# Interface mutations in a minibinder designed against ribokinase

The target was ribokinase from Succinivibrionaceae, an enzyme that phosphorylates ribose. The site consisted of an exposed β-strand edge and a neighbouring, largely hydrophobic loop.

Target sequence: MSKILNYGSLNIDYVYNVPHFVMPGETLAAINRNVFAGGKGLNQSVALSRAGGEVYHAGAVGKDDSQVLTDAIAANNINDKFLMRRNGPSGHTFIQVDTSGQNCILLYGGANQTITKEEIDCTLDSFTKGDFLILQNEVNNIEYMIRQASAKGMRVCFNVSPFTAELLKLPLNLCSYLIVNEIEGSSMVDMTEDTDPYIILEALAQKFPETSFVLTLGSRGSLFKIQSKDVISCKSFKVKAVDTTAAGDTFLGYLIANLANNIDPALALKTATAASAIAVTRKGASPSIPLNNEVTKFLSKTKDEVLTDKL

Starting 72-residue minibinder: MKNELVVYLKQEDGKVKASFNMEYGDDEEELKKFRKQLLGQIPYIYQFMKDYGVSEEEIQEFLKELREKISQ

The two are predicted to dock like this:
């Protein structure tokens, strides 16, 4: 079984529920305030661990403000041997949520933007050919991470979120897996998001022939193109969505953990799709992520209505 | 889907760069209200960027792009 290194963000989410977004010149009392552990990196580590992966979270937090983050790591049995402590603040968000559920979010990268090449080298010394490196676009030195991990034969999985055009300058051809939605995937090949997903996927495969792609389609499911092999498709499960915040992180975590455990790609895709379906029925980011046994039980009850296409 | 603005500050090569992501829901009346509220947030976004070291020129370019997106 392959080890999974997730080099990713940890954010403290400071959520202020307000009657309205504060206006210039106004002093406004919040209805309440909540502090949560967040960050795409942390959410994906939680999903990877709950899916049965051997996950190590590498990154950086502030030494004085990070208790909520380290509690989440410990509660989810995530190995934190490579988590660095800084004198400055952890990555964090200031979030206004009004009574309609609208959000205005200011995100400061903080400690997430302090990762050094020396730390990357030391961390990667503990991993070998065939191990996974998971990345999102919320830490610094991503190009160096991709190059160094790829050079030693690790399988780099890059979730290109949040997407920026500057990501196209990265050595994406060195990634083993790219996980994109329609907006991200179409942008990478200069197409519109309403282009036929199979056309987007074919263009991606031509541009990056050594890379496998997962194209997420929201309520229509997902497509998984393994290099030059046939496309595997999985339709989404019908559920009553409550909160989609962690849907993508849940999907990625379950997909990659199953691939790292050498599960058949079609079954891995089906399992990830089911895990995401469960997550959207629950509130919150990491709290919404199902346990592996919940996913297995869900699949045993919803057989045969979800098809994978190996064409 | 809910209406959401996220403003990101990221350090690169000794410079602070800003980007944003904006998501709109399906309710046109809520979207109208959200856009008006976001215009009110611009002074706070400006100060946030300034406090964390984004240059005045880059702030003005960012805010121009943000105002255009709010108007769409």
């Amino acid at each position: 079984m392959s080890k999974i290194l997730n080099y990713g963000s940890l954010n403290i989410d400071y959520v202020y529920n307000v009657p309205h977004f504060v206006m210039p010149g106004e002093t406004l009392a919040a209805i309440n305030r909540n502090v949560f552990a967040g960050g795409k990196g942390l959410n994906q580590s939680v999903a990877l661990s709950r899916a049965g992966g051997e996950v190590y979270h590498a990154g950086a937090v502030g030494k004085d403000d990070s208790q909520v983050l380290t509690d989440a790591i410990a509660a989810n049995n995530i190995n934190d041997k490579f988590l660095m402590r800084r004198n400055g603040p952890s990555g964090h968000t200031f979030i206004q949520v009004d009574t309609s559920g609208q959000n205005c979010i200011l995100l400061y990268g903080g400690a997430n933007q302090t990762i050094t090449k020396e730390e990357i080298d030391c961390t990667l010394d503990s991993f070998t050919k065939g191990d996974f490196l998971i990345l999102q676009n919320e830490v610094n030195n991503i190009e160096y991470m991709i190059r160094q991990a790829s050079a030693k034969g690790m399988r780099v999985c890059f979730n290109v979120s949040p997407f920026t055009a500057e990501l196209l300058k990265l050595p994406l051809n060195l990634c083993s897996y790219l996980i994109v939605n329609e907006i991200e995937g179409s942008s990478m090949v200069d197409m519109t998001e309403d282009t036929d997903p199979y056309i987007i996927l074919e263009a991606l495969a031509q541009k990056f022939p050594e890379t496998s792609f997962v194209l997420t389609l929201g309520s229509r499911g997902s497509l998984f193109k393994i290099q030059s092999k046939d496309v595997i498709s999985c339709k989404s499960f019908k559920v009553k969505a409550v909160d989609t915040t962690a849907a993508g992180d849940t999907f990625l975590g379950y997909l990659i953990a199953n691939l790292a455990n050498n599960i058949d790609p079609a079954l891995a895709l089906k399992t990830a799709t089911a895990a995401s379906a469960i997550a959207v029925t629950r509130k919150g980011a990491s709290p919404s992520i199902p346990l592996n046994n919940e996913v297995t039980k869900f699949l045993s009850k919803t057989k045969d209505e979800v098809l994978t296409d190996k064409l | 889907m809910k209406n959401e603005l996220v403003v990101y500050l990221k350090q690169e090569d000794g410079k602070v760069k800003a980007s944003f992501n904006m998501e709109y829901g399906d309710d046109e009346e809520e979207l109208k209200k959200f856009r008006k509220q976001l215009l009110g947030q611009i002074p706070y976004i400006y100060q946030f960027m300034k406090d964390y070291g984004v240059s005045e020129e880059e702030i003005q370019e960012f805010l121009k792009e943000l105002r255009e997106k709010i108007s769409q």

In the starting model, the binder's first strand paired with the target strand through backbone hydrogen bonds from L5, V7 and L9 to target N103, I105, L107 and G109. On the binder's first helix, F34, Q37, Q41 and Y44 covered the target loop from F21 to P24, while F48 and Y52 lay against target L106 to Y108.

All structures and mutational effects described here came from computation, not from experiment. Each mutant was built on, and compared with, the best design so far.

## E30L

E30L was predicted to be helpful and was carried forward. This first-helix position only grazed target S100 and Q102, as either glutamate or leucine. New hydrogen bonds appeared elsewhere, from the binder's N3 backbone to target Q102, and from binder Q37 to target D98 and the F21 backbone. The benefit may therefore have been indirect, arising from how the helix settled.

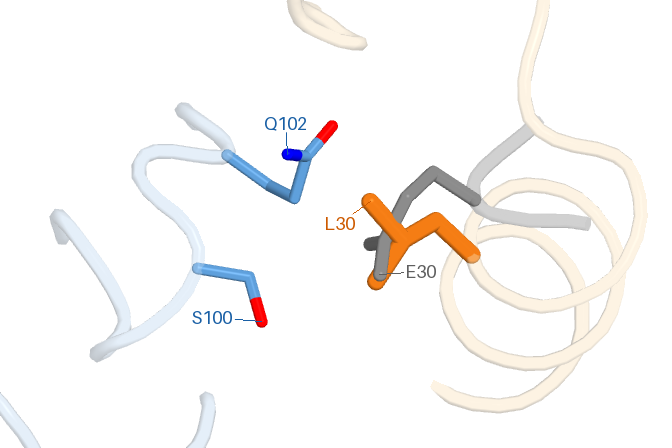
E30L near target S100 and Q102, with the old side chain in gray, the new one in orange and target residues in blue. Here and below, any dashes link polar atoms that lie close in one sampled model; the text follows the consensus of the predictions, so the two can differ.

## L9Y/F34Y

The L9Y/F34Y pair was predicted to be very harmful. Binder L9 had packed against target Y108 and paired with the backbone of L107 and G109. Tyrosine lost these contacts, and binder Q11 lost a hydrogen bond to Y108. On the helix, Y34 stayed against target F21 and Q102 and added a hydrogen bond to the N103 backbone. Loosened strand pairing was a plausible cause, although the mutations were not separated.

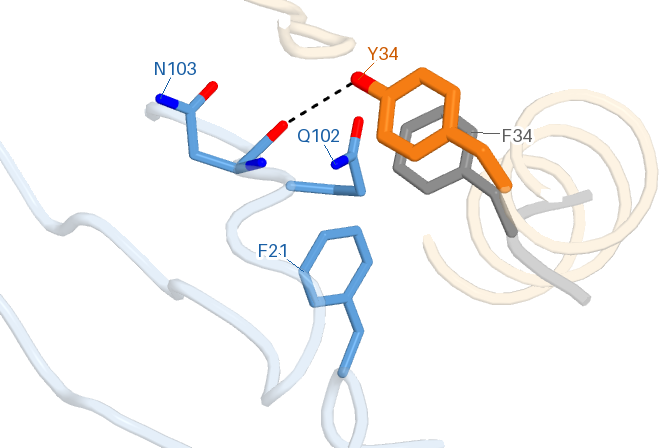
F34Y beside target F21, Q102 and N103.

## Q37T/G40L

Prediction marked Q37T/G40L, both in the first helix, as strongly harmful. The shorter threonine still touched target F21 but lacked glutamine's hydrogen bonds to that residue's backbone and to D98. Binder L40 gained packing on target M23, and binder Y44 bonded to the target G25 backbone. These additions may have been a poor exchange for the lost polar contacts.

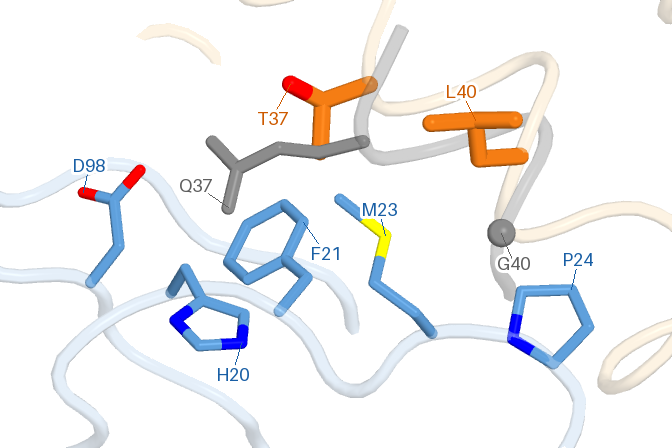
Q37T/G40L with target H20, F21, M23, P24 and D98.

## F48L

F48L was predicted to be highly harmful. Both side chains reached from the helix to target L106, but in the mutant, target Y108 lost its packing with binder L9 and its hydrogen bond with binder Q11. The larger aromatic ring may have supported the neighbouring part of the interface.

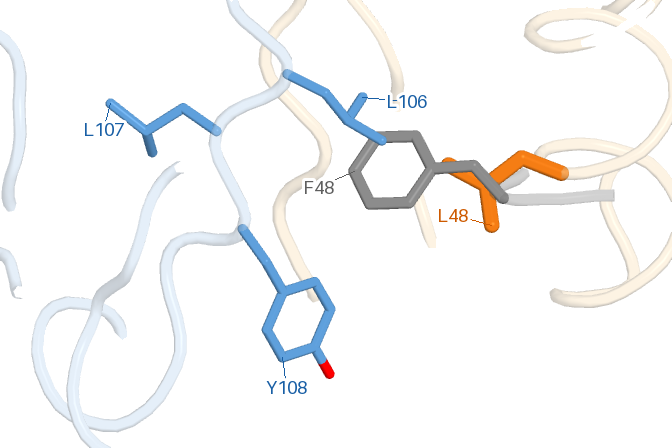
F48L facing target L106, L107 and Y108.

## L5W

A large harmful effect was predicted for L5W. The binder strand stayed paired with target N103 and I105, and tryptophan added contact with C104, while binder F48 reached target Y108. However, binder Q37 lost its hydrogen bonds to target F21 and D98, suggesting that the bulky indole shifted the helix.

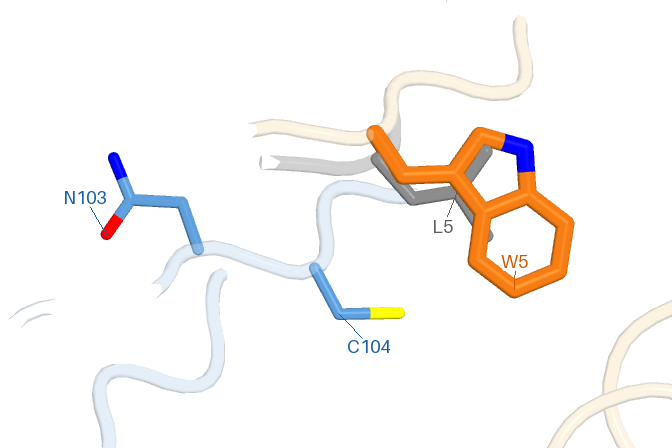
L5W next to target N103 and C104.

## Y8E/L39E

Y8E/L39E was predicted to be helpful, and both mutations joined E30L in the best design so far. On the strand, E8 rested on target L107 as tyrosine had, so that contact did not require a ring. Helix position 39 had no persistent target contact before or after. The contacts did not explain the gain, and neither mutation could be credited alone.

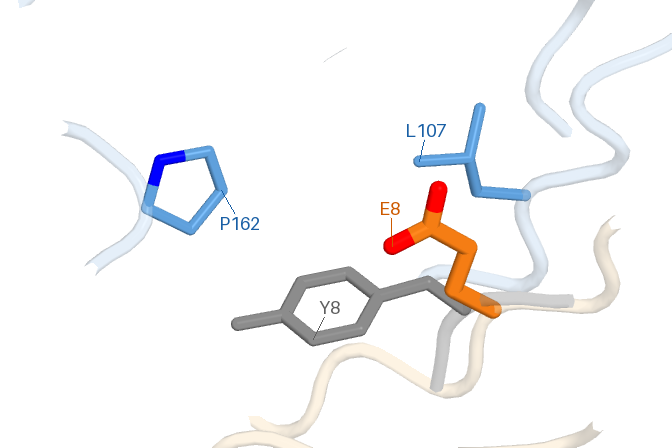
Y8E with target L107 and P162.

## E4R/E12K

The strand mutations E4R/E12K were predicted to be harmless but offered no advantage, and were not kept. Arginine preserved packing on target N103 and I105 without glutamate's hydrogen bond to N103, and K12 came just within reach of target E166. Binder K2 gained contact with target G101, while binder Q11 lost its bond to target Y108. Neither lost hydrogen bond seemed essential.

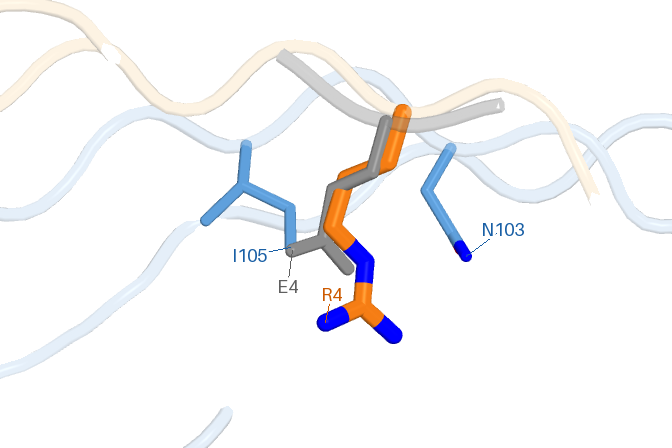
E4R alongside target N103 and I105.

## Q11E/A18P

For Q11E/A18P the prediction was neutral, leaving the best design so far unchanged. Binder Q11 had packed and hydrogen-bonded with target Y108, whereas E11 merely brushed Q113. Position 18, in the binder's second strand, made no lasting target contact as either residue. The Q11 contacts again appeared dispensable.

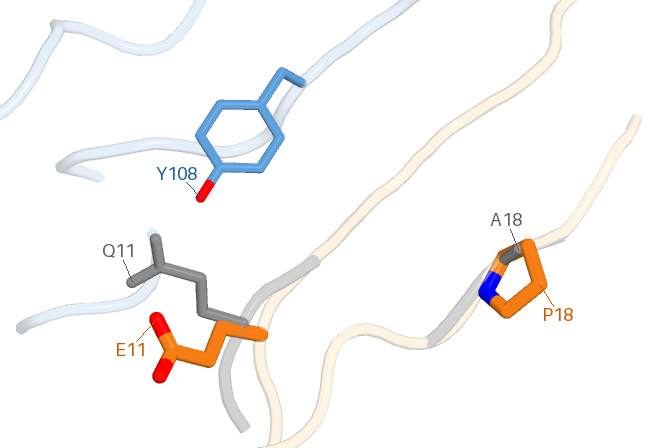
Q11E/A18P shown with target Y108.

## L9F

L9F was predicted to be severely harmful. Phenylalanine retained both the backbone bonds to target L107 and G109 and the packing on Y108, so no lost contact accounted for the result. Together with the earlier tyrosine mutant, it suggested that an aromatic ring fitted this space poorly.

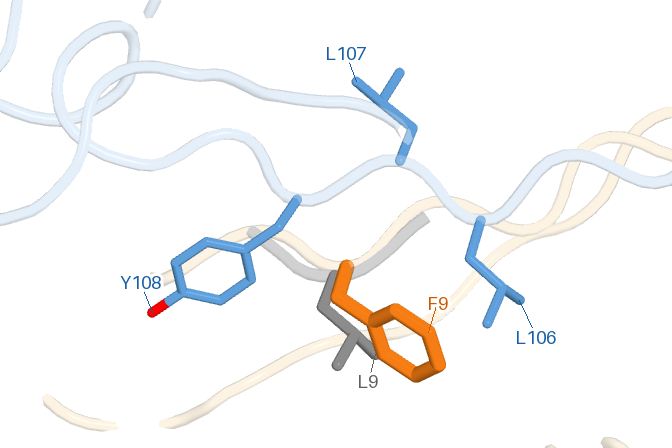
L9F near target L106, L107 and Y108.

## L30I/Q41P

Combining L30I and Q41P was predicted to be very harmful. Binder I30 packed against target Q102, and binder L38 gained contact with target F21. Proline 41 still touched target F21 and C104 but lost glutamine's hydrogen bonds to Q96 and the V22 backbone. Proline also lacks the amide hydrogen needed within a helix, making it the likelier cause, though it was not tested alone.

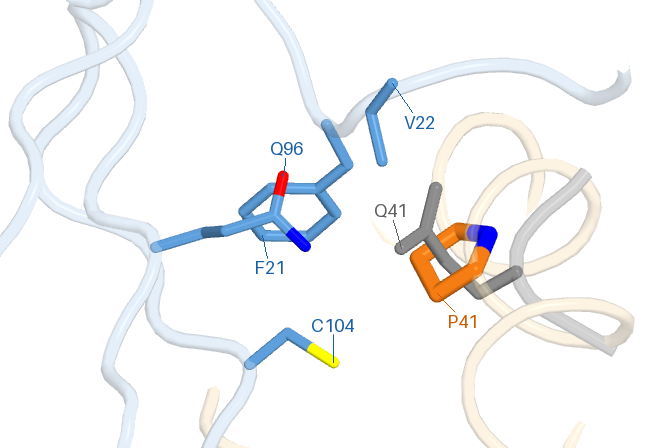
Q41P among target F21, V22, Q96 and C104.

## R35K

R35K was predicted to be harmless, with no real gain, and was not retained. It preserved the positive charge at a helix position where neither residue engaged the target consistently.

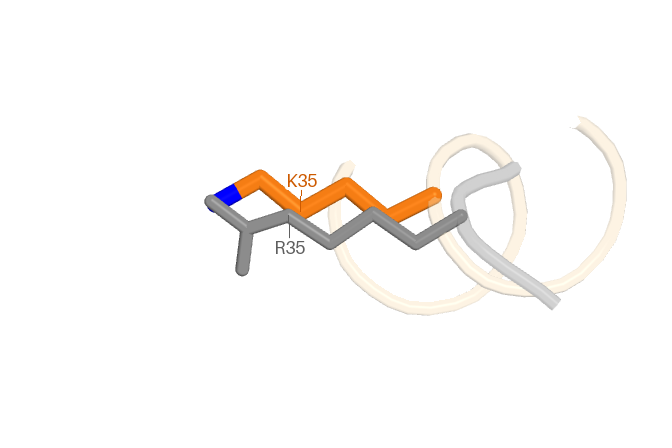
R35K, with no target residue near enough to be drawn.

## K2E

Essentially no effect was predicted for K2E, which was set aside. Lysine in this binder loop had skimmed target G101, Q102 and N103, while glutamate packed on G101. Such a peripheral contact apparently contributed little.

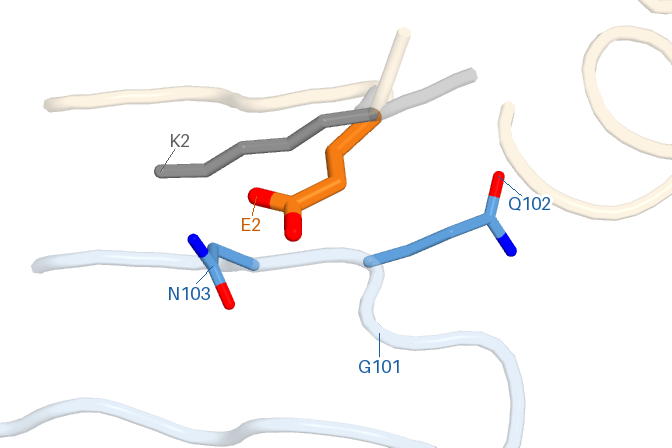
K2E beside target G101, Q102 and N103.

## L9M

L9M was predicted to be harmful, though less so than L9F. Methionine also kept the pairing with target L107 and G109 and the contact with Y108. With the contacts unchanged, one possible explanation was that compact, branched leucine fitted better than either a flexible chain or a ring.

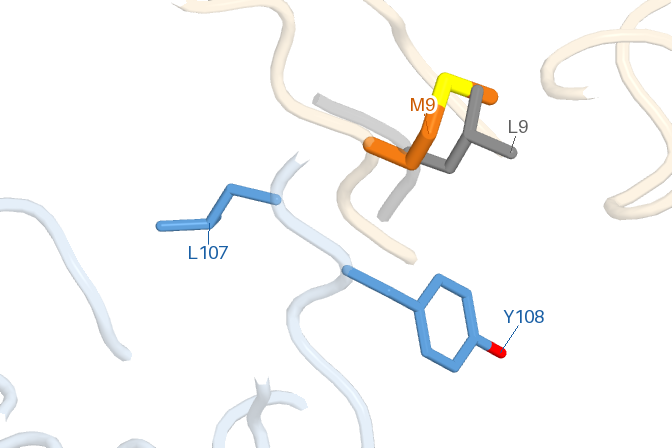
L9M against target L107 and Y108.

## V7F/I45T

V7F/I45T was predicted to be highly harmful, and the mutant could not be placed reliably on the target. Binder V7 had paired with target I105 and L107 and packed on L106, which binder I45 touched lightly from the helix. Phenylalanine may have crowded this junction, or threonine may have weakened its hydrophobic packing.

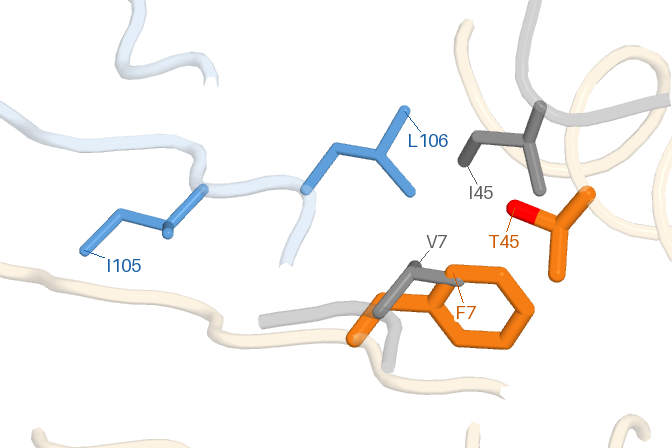
V7F/I45T with target I105 and L106.

## E8P

A strongly harmful outcome was predicted for E8P, with no dependable model of the complex. Binder E8 had lain against target L107, between the paired strand residues V7 and L9. Proline restricts backbone geometry and removes a hydrogen-bond donor, so it probably distorted the strand.

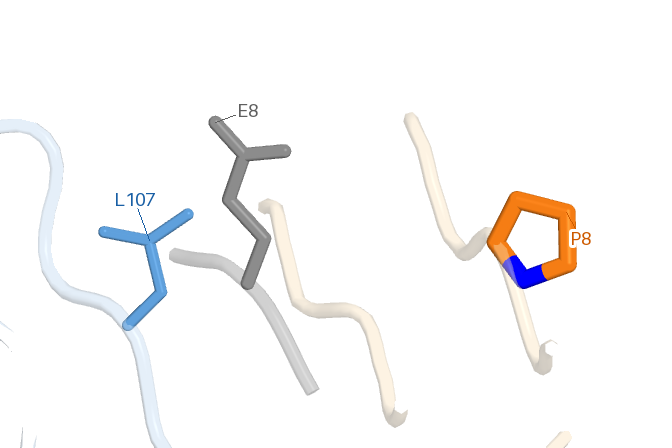
E8P laid onto the earlier design's pose, beside target L107.

## L5Y/Q37K

L5Y/Q37K was predicted to be very harmful and left the binding mode uncertain. Binder L5 had paired with target N103 and I105, and binder Q37 had bonded to target F21 and D98. The result echoed the earlier mutants with an aromatic residue at position 5 or without Q37, but could not be assigned to either change.

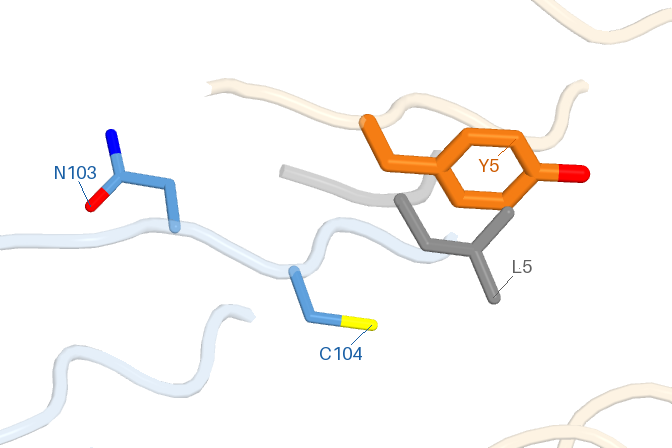
L5Y near target N103 and C104.

## E8K/Q11D

The prediction for E8K/Q11D was severely harmful, and no trustworthy arrangement of the complex emerged. Binder E8 had contacted target L107, and binder Q11 had engaged target Y108. Because Q11E had been tolerated, the charge reversal at position 8 was a candidate cause, but so was aspartate's low propensity to form strands.

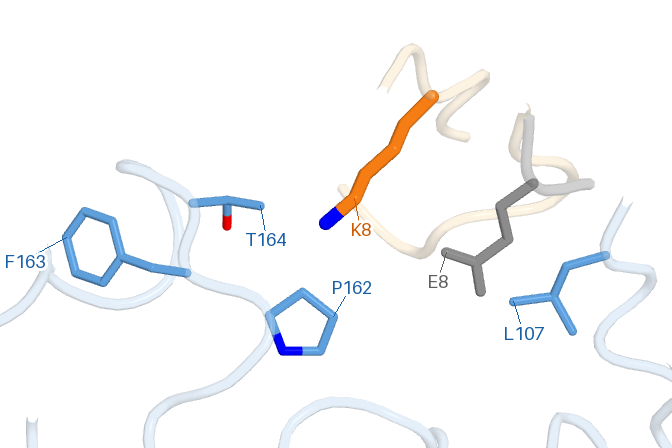
E8K superimposed on the earlier design's pose, with target L107, P162, F163 and T164.

## Final design: Y8E/E30L/L39E

The best design overall carried Y8E/E30L/L39E. It was predicted to be far better than the starting design, and its interface was modelled with confidence.

Final sequence: MKNELVVELKQEDGKVKASFNMEYGDDEELLKKFRKQLEGQIPYIYQFMKDYGVSEEEIQEFLKELREKISQ

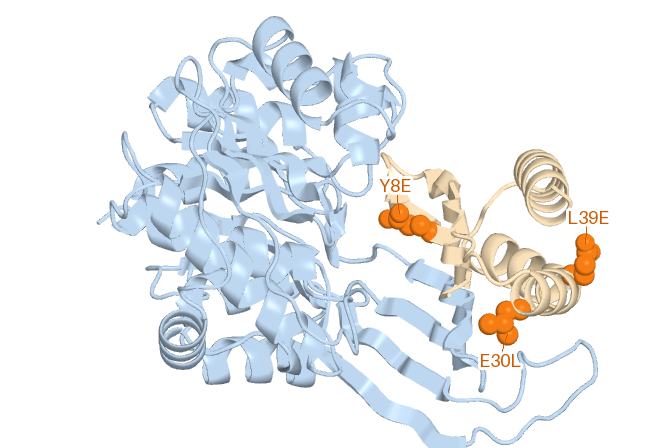
The final complex, with the target in pale blue, the binder in pale orange and side chains that differ from the start as orange spheres.

The predictions favoured a regular binder strand from N3 to L9, paired with target N103 to G109. They preferred moderately sized aliphatic residues at binder positions 5, 7 and 9, most clearly leucine at 5 and 9. On the binder helix, they favoured glutamines at 37 and 41, which bonded to the target loop's backbone and to target D98 and Q96, and phenylalanine at 48 against target L106. The binder's aromatic F34, Y44 and Y52 completed the interface, although none was varied alone.

The predicted gains came with leucine at binder position 30 and the glutamate pair at 8 and 39, while positions 2, 4, 12, 18 and 35 tolerated the changes tried. The predictions argued against aromatic residues at 5, 7 or 9, proline in place of E8 or Q41, a smaller residue at 48, and extra packing obtained at the expense of the glutamine hydrogen bonds.